Interviewer: What surface does this nanobody cover on its target, an AMMECR1 domain-containing protein?

Target: MREFHLTLTDEEKRFCKELARYAIACGLGRAGEKPVCESDTLRAELGAFVTLKKGGQLRGCMGNVTGDGPLAGTIERMARVSAFEDPRFPPVSAGEAGELDVEISVMGPLTPCPDPELIEIGRHGLYIRKSIHAGLLLPKVAVEQGWDRETFLDQTCVKAGLPKGSWRKPKTEIWWFEAVIF

Starting nanobody: QVQLQESGGGLVQAGGSLRLSCTASGRLSNFFNMGWFRQAPGKDREFVAAIHGLGNSTDNAGSVKGRFTISRDNAKNTVYLQMNSLKPEDTAVYYCAAAILFGGAWVPRLEYWGQGTQVTVSS

Structure prediction before any mutation:
């Protein structure tokens, strides 16, 4: 895997979070002016996830694993999807919008992992798929859980709805990526 | 909530063709993997075909390879299964299924299943 190099300035990070909040406000009919930021980095066609938390608890988390246009546009769309169309949660209400913490995960390229032995905890996220079953875990998850590489692979299989150890089987695809999270 | 509705099933003679459709209510994005499963009487549900959100790649069970083609129209929230050269052993209830792709969350994976549509292939 080529090393993923994405550097966002503090201004660009603040803009991304403000853009996500703007998108949610639009969905509630309460938007002010759309924030703007001139940045070549934010025009890159990268996937992104927008994670919403309320009181430390997951409130919505949706994203595209690949880009479908500039990164800023993807963040804007995924903020709306995370707030209003995450099937695990009711749509965000106007009363709770101000209580949301926003975290953005910018996805590096998602490519086939050539050898599971090359996976580095804290650097790589995993995407495992077979049939309709797929699961994705961000690099931070393995660090937060204290998992070693084989445990990370096993847990990504479980995330996909597959038995532990499925990553060893030839029909199970292992893909890997890096991410920038803020 | 995402709900899946199959259509296009029916009775067909061996060697014939059918096209199944599965329409999702609500919004789908390219982070859903979708597919078809089937269940013949007295048998377990078995995988037929899948189309993956990432790259729109497809996968088919060996028993239908070369005869069945899965495709997706995201604008219509619809997945199709084109079934050609049908055989009596293809007789089954066909189920559409979708699985949501999530990152970074501890939340259990979500699967959605349709109610099924009957395909009967007469000899």
């Amino acid at each position: 895997m080529r090393e993923f190099h994405l550097t966002l300035t503090d201004e660009e990070k603040r803009f991304c979070k403000e853009l996500a909040r703007y998108a949610i406000a639009c969905g509630l009919g309460r938007a002010g002016e759309k924030p703007v930021c001139e940045s070549d980095t934010l025009r890159a066609e990268l996937g992104a996830f927008v994670t919403l938390k309320k009181g430390g608890q997951l409130r919505g988390c949706m994203g595209n694993v690949t880009g479908d246009g500039p990164l800023a546009g993807t963040i804007e769309r995924m903020a709306r999807v995370s707030a209003f169309e995450d099937p695990r949660f009711p749509p965000v209400s106007a009363g709770e919008a101000g209580e949301l913490d926003v975290e953005i995960s910018v996805m590096g390229p998602l490519t086939p992992c050539p050898d599971p032995e090359l996976i580095e905890i804290g650097r790589h996220g995993l995407y495992i798929r077979k049939s309709i079953h797929a699961g994705l875990l961000l690099p931070k998850v393995a660090v937060e859980q204290g998992w070693d590489r084989e445990t990370f692979l096993d847990q990504t299989c479980v995330k996909a709805g597959l038995p532990k150890g499925s990553w060893r089987k030839p029909k199970t695809e292992i893909w890997w990526f890096e991410a920038v999270i803020f | 909530q995402v709900q899946l509705q199959e259509s296009g099933g029916g009775l067909v003679q061996a060697g014939g063709s059918l096209r199944l459709s599965c329409t999702a209510s609500g919004r789908l994005s390219n982070f859903f993997n979708m597919g078809w499963f089937r269940q013949a009487p007295g048998k377990d549900r078995e995988f037929v075909a899948a189309i993956h959100g990432l790259g729109n790649s497809t996968d088919n069970a060996g028993s239908v390879k070369g005869r069945f083609t899965i495709s997706r129209d995201n604008a219509k929230n619809t997945v199709y299964l084109q079934m050609n050269s049908l055989k009596p052993e293809d007789t089954a209830v066909y189920y559409c299924a979708a699985a949501i792709l999530f990152g970074g969350a501890w939340v259990p994976r979500l699967e959605y299943w349709g109610q099924g549509t009957q395909v009967t292939v007469s000899s």

Designer: A patch of strands bordered by loops and helices, contacted mostly by CDR3. All structures and outcomes here are computed, not measured. Numbering is sequential along each chain. Changed residues belong to the binder, and the partners they touch belong to the target.

Interviewer: In CDR3, L101 packs on V65, Y127 and G135, and binder L110 on R88. Do L101I and L110F improve recognition?

Designer: No, predicted recognition worsens, with no reliable pose. Either change could be responsible.

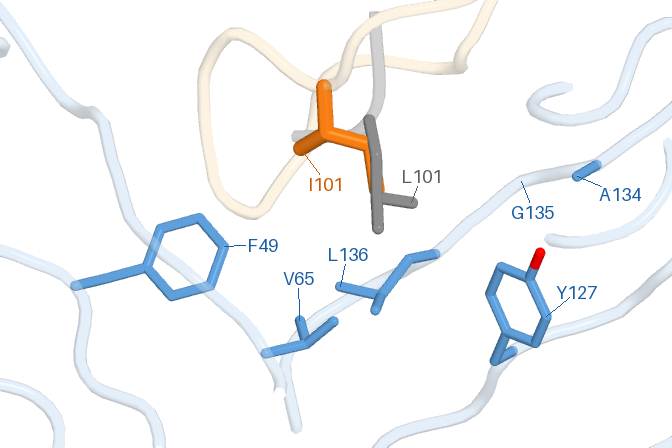
L101I near target V65, Y127 and G135, with the old side chain gray, the new one orange and target residues blue. Each close-up shows one of several predicted models, with close polar atoms joined by dashes; the text counts only contacts that most of the models share.

Interviewer: Is L110W alone, replacing that leucine against R88, neutral?

Designer: No, it's predicted to be detrimental, and the pose is again uncertain. Both aromatic replacements may be too bulky.

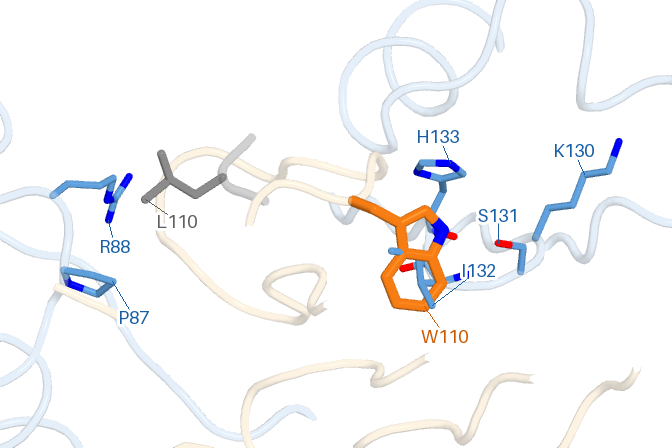
L110W laid onto the earlier pose, near target P87 and R88.

Interviewer: H52 in CDR2 packs on R129 and hydrogen-bonds to S131's backbone. R109 in CDR3 contacts H133, A160 and G161. Do H52Y and R109Q impair binding?

Designer: No, predicted binding improves, making this the running best. Y52 keeps those contacts and adds packing on S131, while Q109 bonds to A134's backbone. Either could explain the gain.

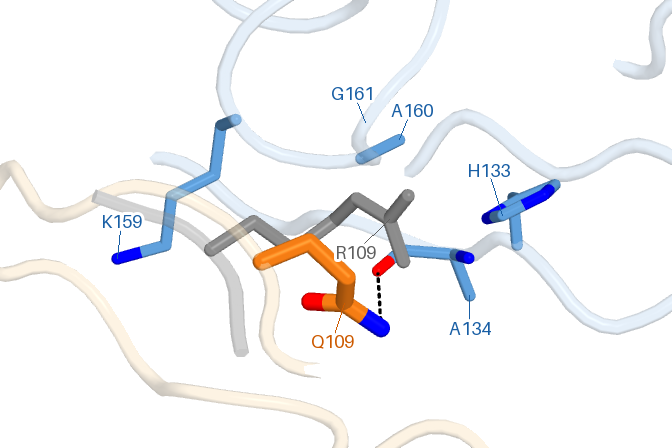
R109Q near target H133, A134 and A160.

Interviewer: F32 in CDR1 has no steady partner, and P108 in CDR3 grazes K159. Would F32E and P108E hurt?

Designer: No, they should help, and both carry forward. E32 hydrogen-bonds to N64 and V65's backbone, while E108 still only grazes K159. The new bonds may contribute, but neither change is isolated.

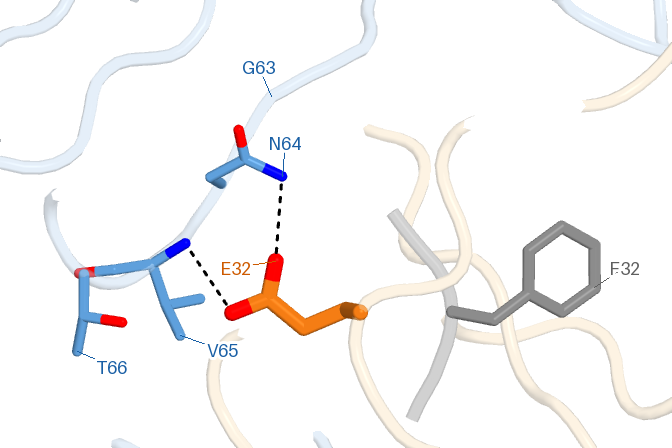
F32E near target N64 and V65, with the old binder laid onto the new pose.

Interviewer: Do Y52S and E108Q improve recognition, replacing the ring on R129 and S131 and the acid near K159?

Designer: No, predicted recognition is far worse, with no dependable pose. Lost packing or lost charge could be the cause.

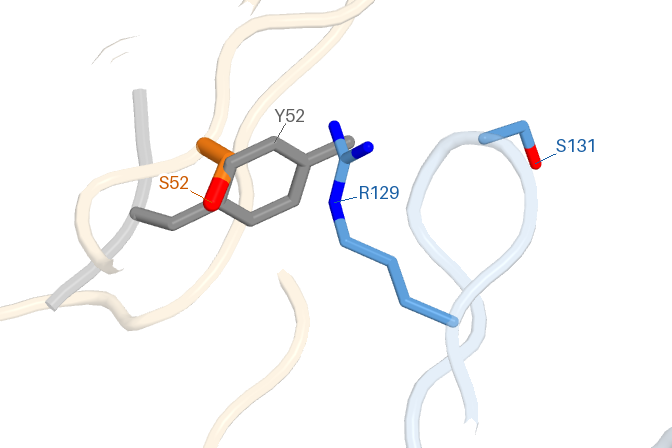
Y52S near target R129 and S131.

Interviewer: G35 in CDR1 just brushes I132, as N56 in CDR2 does T66. Are G35M and N56G neutral?

Designer: No, they're predicted to be highly detrimental, leaving the pose unresolved. Such light contacts don't explain it, though methionine may not fit where glycine does.

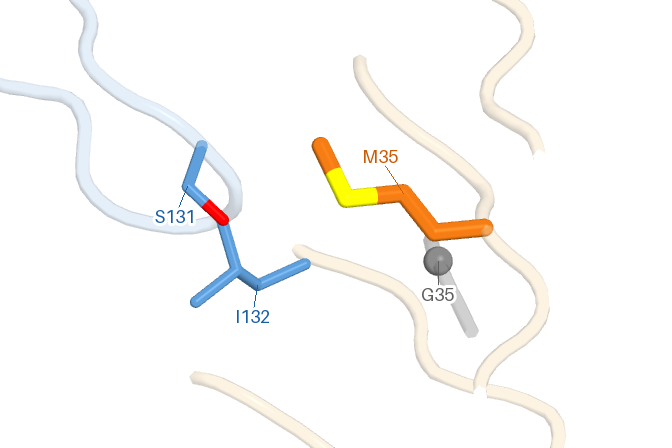
G35M near target S131 and I132.

Interviewer: G103 in CDR3 hydrogen-bonds through its backbone to C61 and R88. Does G103L impair binding?

Designer: No, modelled binding improves, and this becomes the running best. Leucine packs on F49, C61, L136 and L138, apparently filling a hydrophobic pocket that glycine leaves empty.

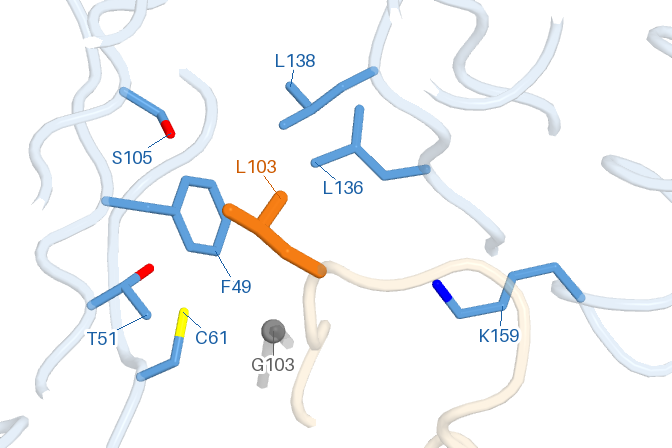
G103L near target F49, C61, L136 and L138.

Interviewer: E111 in CDR3 hydrogen-bonds to H133. Would E111R hurt?

Designer: Yes, it's predicted to hurt. Arginine still bonds to H133 and also reaches A160's backbone, but binder N30 and E32 lose their bonds to N64. The local gain may come at the cost of CDR1's fit.

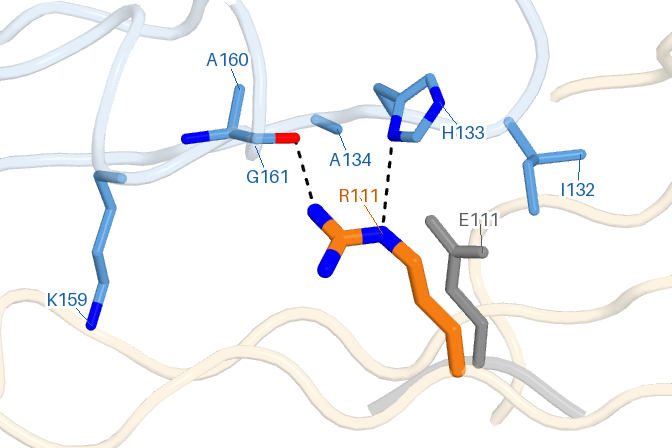
E111R near target H133 and A160.

Interviewer: Does L103F improve recognition in the pocket leucine occupies, by F49 and L138?

Designer: No, predicted recognition worsens. Phenylalanine keeps leucine's partners and adds target S105, so contacts alone don't explain it. The rigid ring may fit less comfortably.

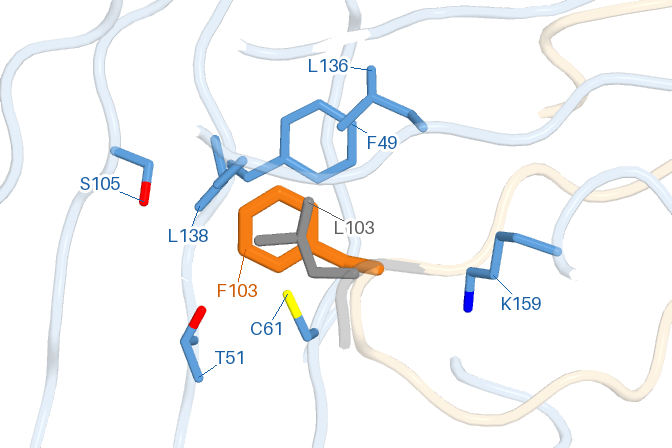
L103F near target F49, S105, L136 and L138.

Interviewer: Next to L103, F102 packs on M62 and R88, and its backbone bonds to K159. Are F102Q and L103T neutral?

Designer: No, they're detrimental in the prediction. Q102 retains only R88, and T103 only F49. These polar replacements probably sacrifice hydrophobic packing, though their effects can't be separated.

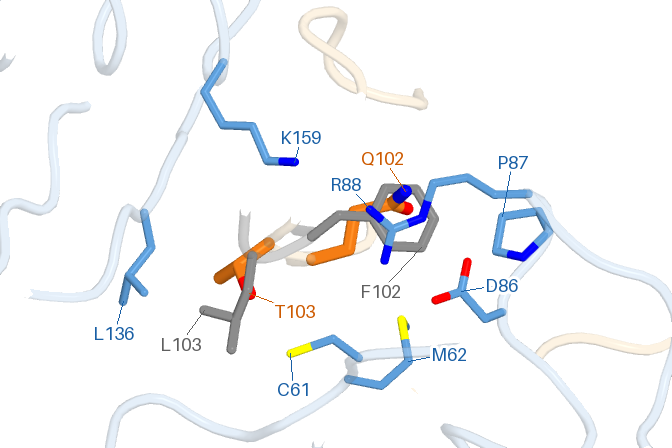
F102Q and L103T near target C61, M62, R88 and L136.

Interviewer: S57 in CDR2 hydrogen-bonds to R129, and Y112 in CDR3 skims P87. Do S57P and Y112A impair binding?

Designer: Yes, predicted binding is severely impaired. Neither new residue holds a steady contact. Proline lacks serine's hydroxyl and restricts the backbone, but losing the tyrosine could matter too.

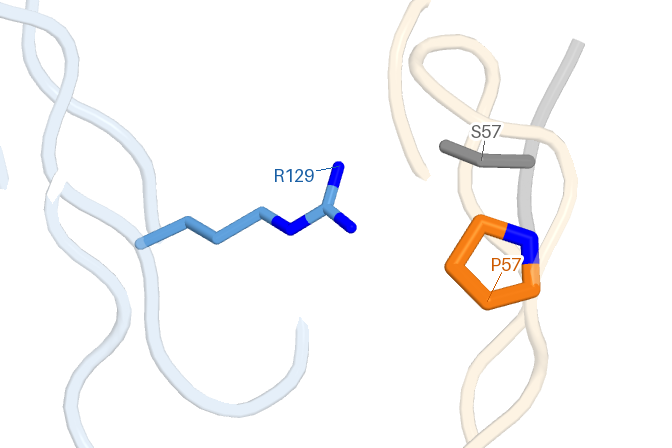
S57P near target R129.

Interviewer: In CDR3, I100 packs on M62 and P87, while V107 lightly touches R88 and K159. Would I100F and V107D hurt?

Designer: No, likely no real effect, so the running best stands. F100 keeps the same partners and D107 forms a salt bridge with R88. Lost CDR1 contacts may offset that.

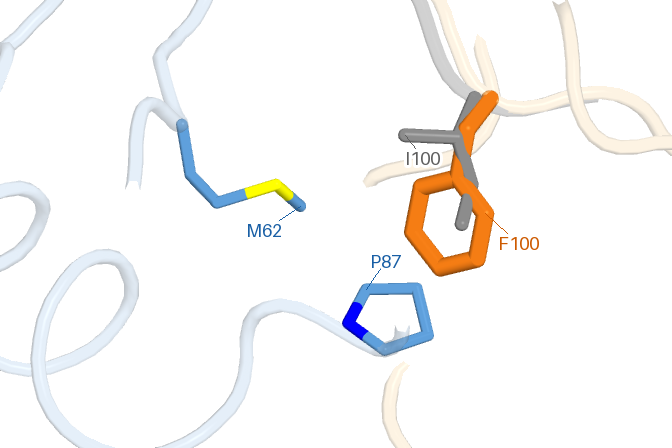
I100F near target M62 and P87.

Interviewer: Does F102R, replacing the ring against M62 and R88, improve recognition?

Designer: No, computed recognition worsens. Arginine loses M62 and puts a positive charge beside R88. Glutamine also loses M62, suggesting this position needs hydrophobic packing.

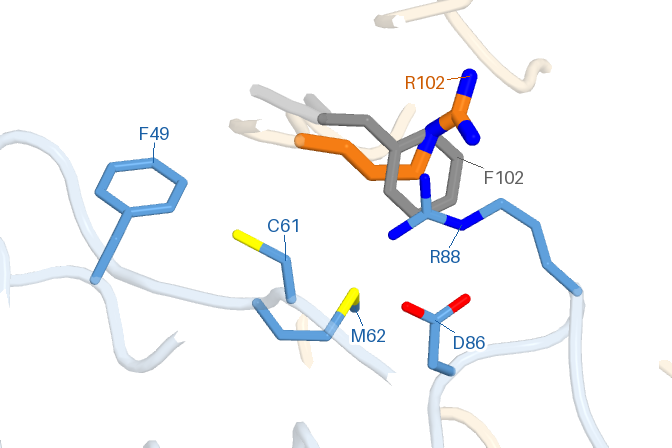
F102R near target M62 and R88.

Interviewer: G104 in CDR3 bonds to K159 through its backbone. Is G104D neutral?

Designer: No, it's predicted to be beneficial, and it carries forward. Aspartate keeps that bond and adds a salt bridge with R88. Pairing those charges seems to outweigh binder E32's lost hydrogen bonds.

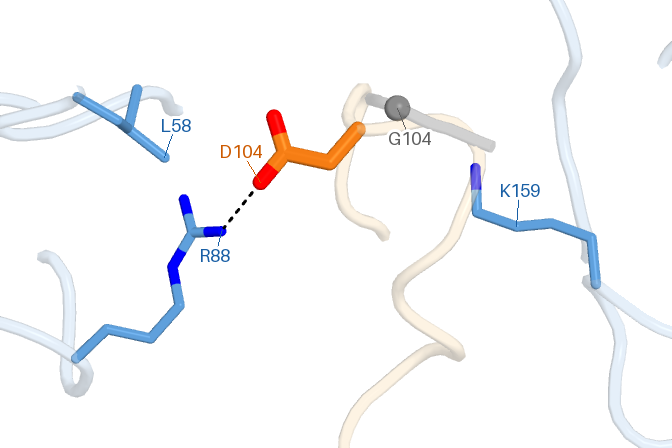
G104D near target L58, R88 and K159.

Interviewer: In the running best, L54 in CDR2 only grazes N64 and D68, and V107 grazes K159. Do L54V and V107S impair binding?

Designer: No, predicted binding improves, and both are kept. V54 packs on target V65, L110, Y127 and W175, and its backbone bonds to R129. S107 hydrogen-bonds to R88. Valine may seat more consistently than leucine, which reaches this patch only in some designs, but serine could equally contribute.

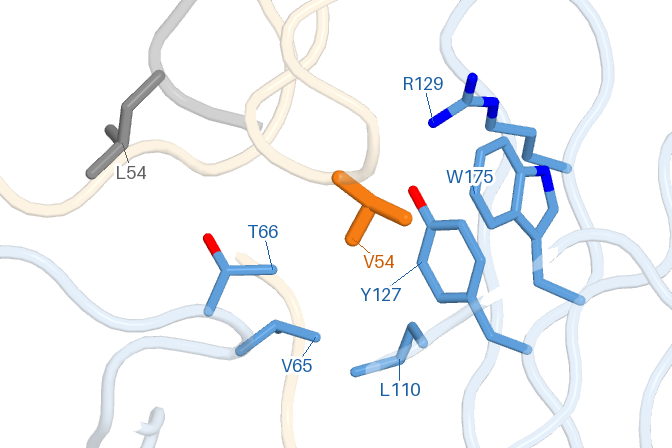
L54V near target V65, L110, Y127 and W175, with the old binder laid onto the new pose.

Interviewer: N30 in CDR1 bonds to G63's backbone, and A105 in CDR3 packs on V141. Would N30S and A105P hurt?

Designer: No, little effect is expected, and neither is kept. S30 loses the bond, while P105 still packs on V141. A new bond from binder N33 to Y127 may compensate.

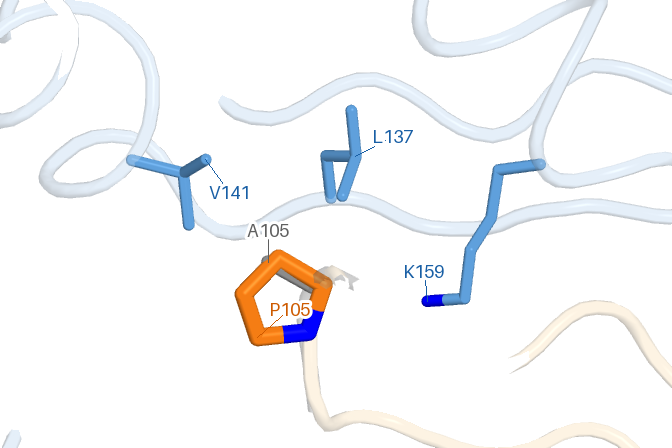
A105P near target L137, V141 and K159.

Interviewer: Which design is best overall?

Designer: The one carrying F32E, H52Y, L54V, G103L, G104D, V107S, P108E and R109Q. Its predicted binding is far better than the start's, with a confidently modelled interface.

Final nanobody: QVQLQESGGGLVQAGGSLRLSCTASGRLSNFENMGWFRQAPGKDREFVAAIYGVGNSTDNAGSVKGRFTISRDNAKNTVYLQMNSLKPEDTAVYYCAAAILFLDAWSEQLEYWGQGTQVTVSS

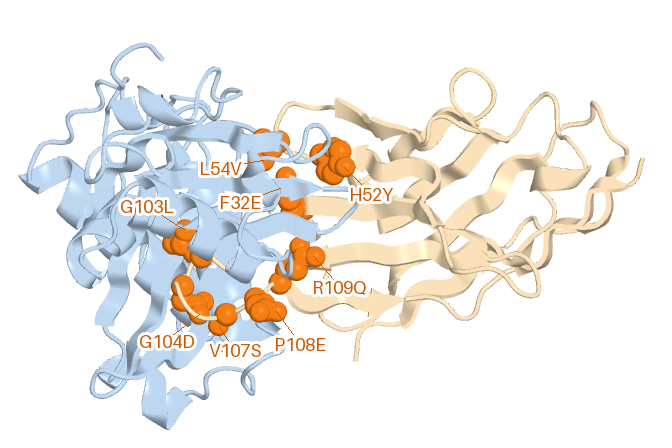
The final complex, with the target pale blue, the binder pale orange and side chains that differ from the start as orange spheres.

Interviewer: What does this target want from a binder?

Designer: The predictions favor a hydrophobic stretch of CDR3 with an acid beside it: binder L101 on Y127, F102 on M62, L103 in the pocket by F49 and L138, and D104 paired with R88. Leucine at 103 and aspartate at 104 have the clearest support, since each helps alone. An acid facing R88 doesn't guarantee a gain, as the D107 variant shows.

With evidence only from paired changes, they also favor an aromatic at binder position 52, a compact hydrophobic residue at 54, and small polar side chains at 57 and 107, facing target R129 and R88 respectively. They argue against arginine at binder positions 102 and 111, phenylalanine at 103, tryptophan at 110, and making 102 and 103 polar together.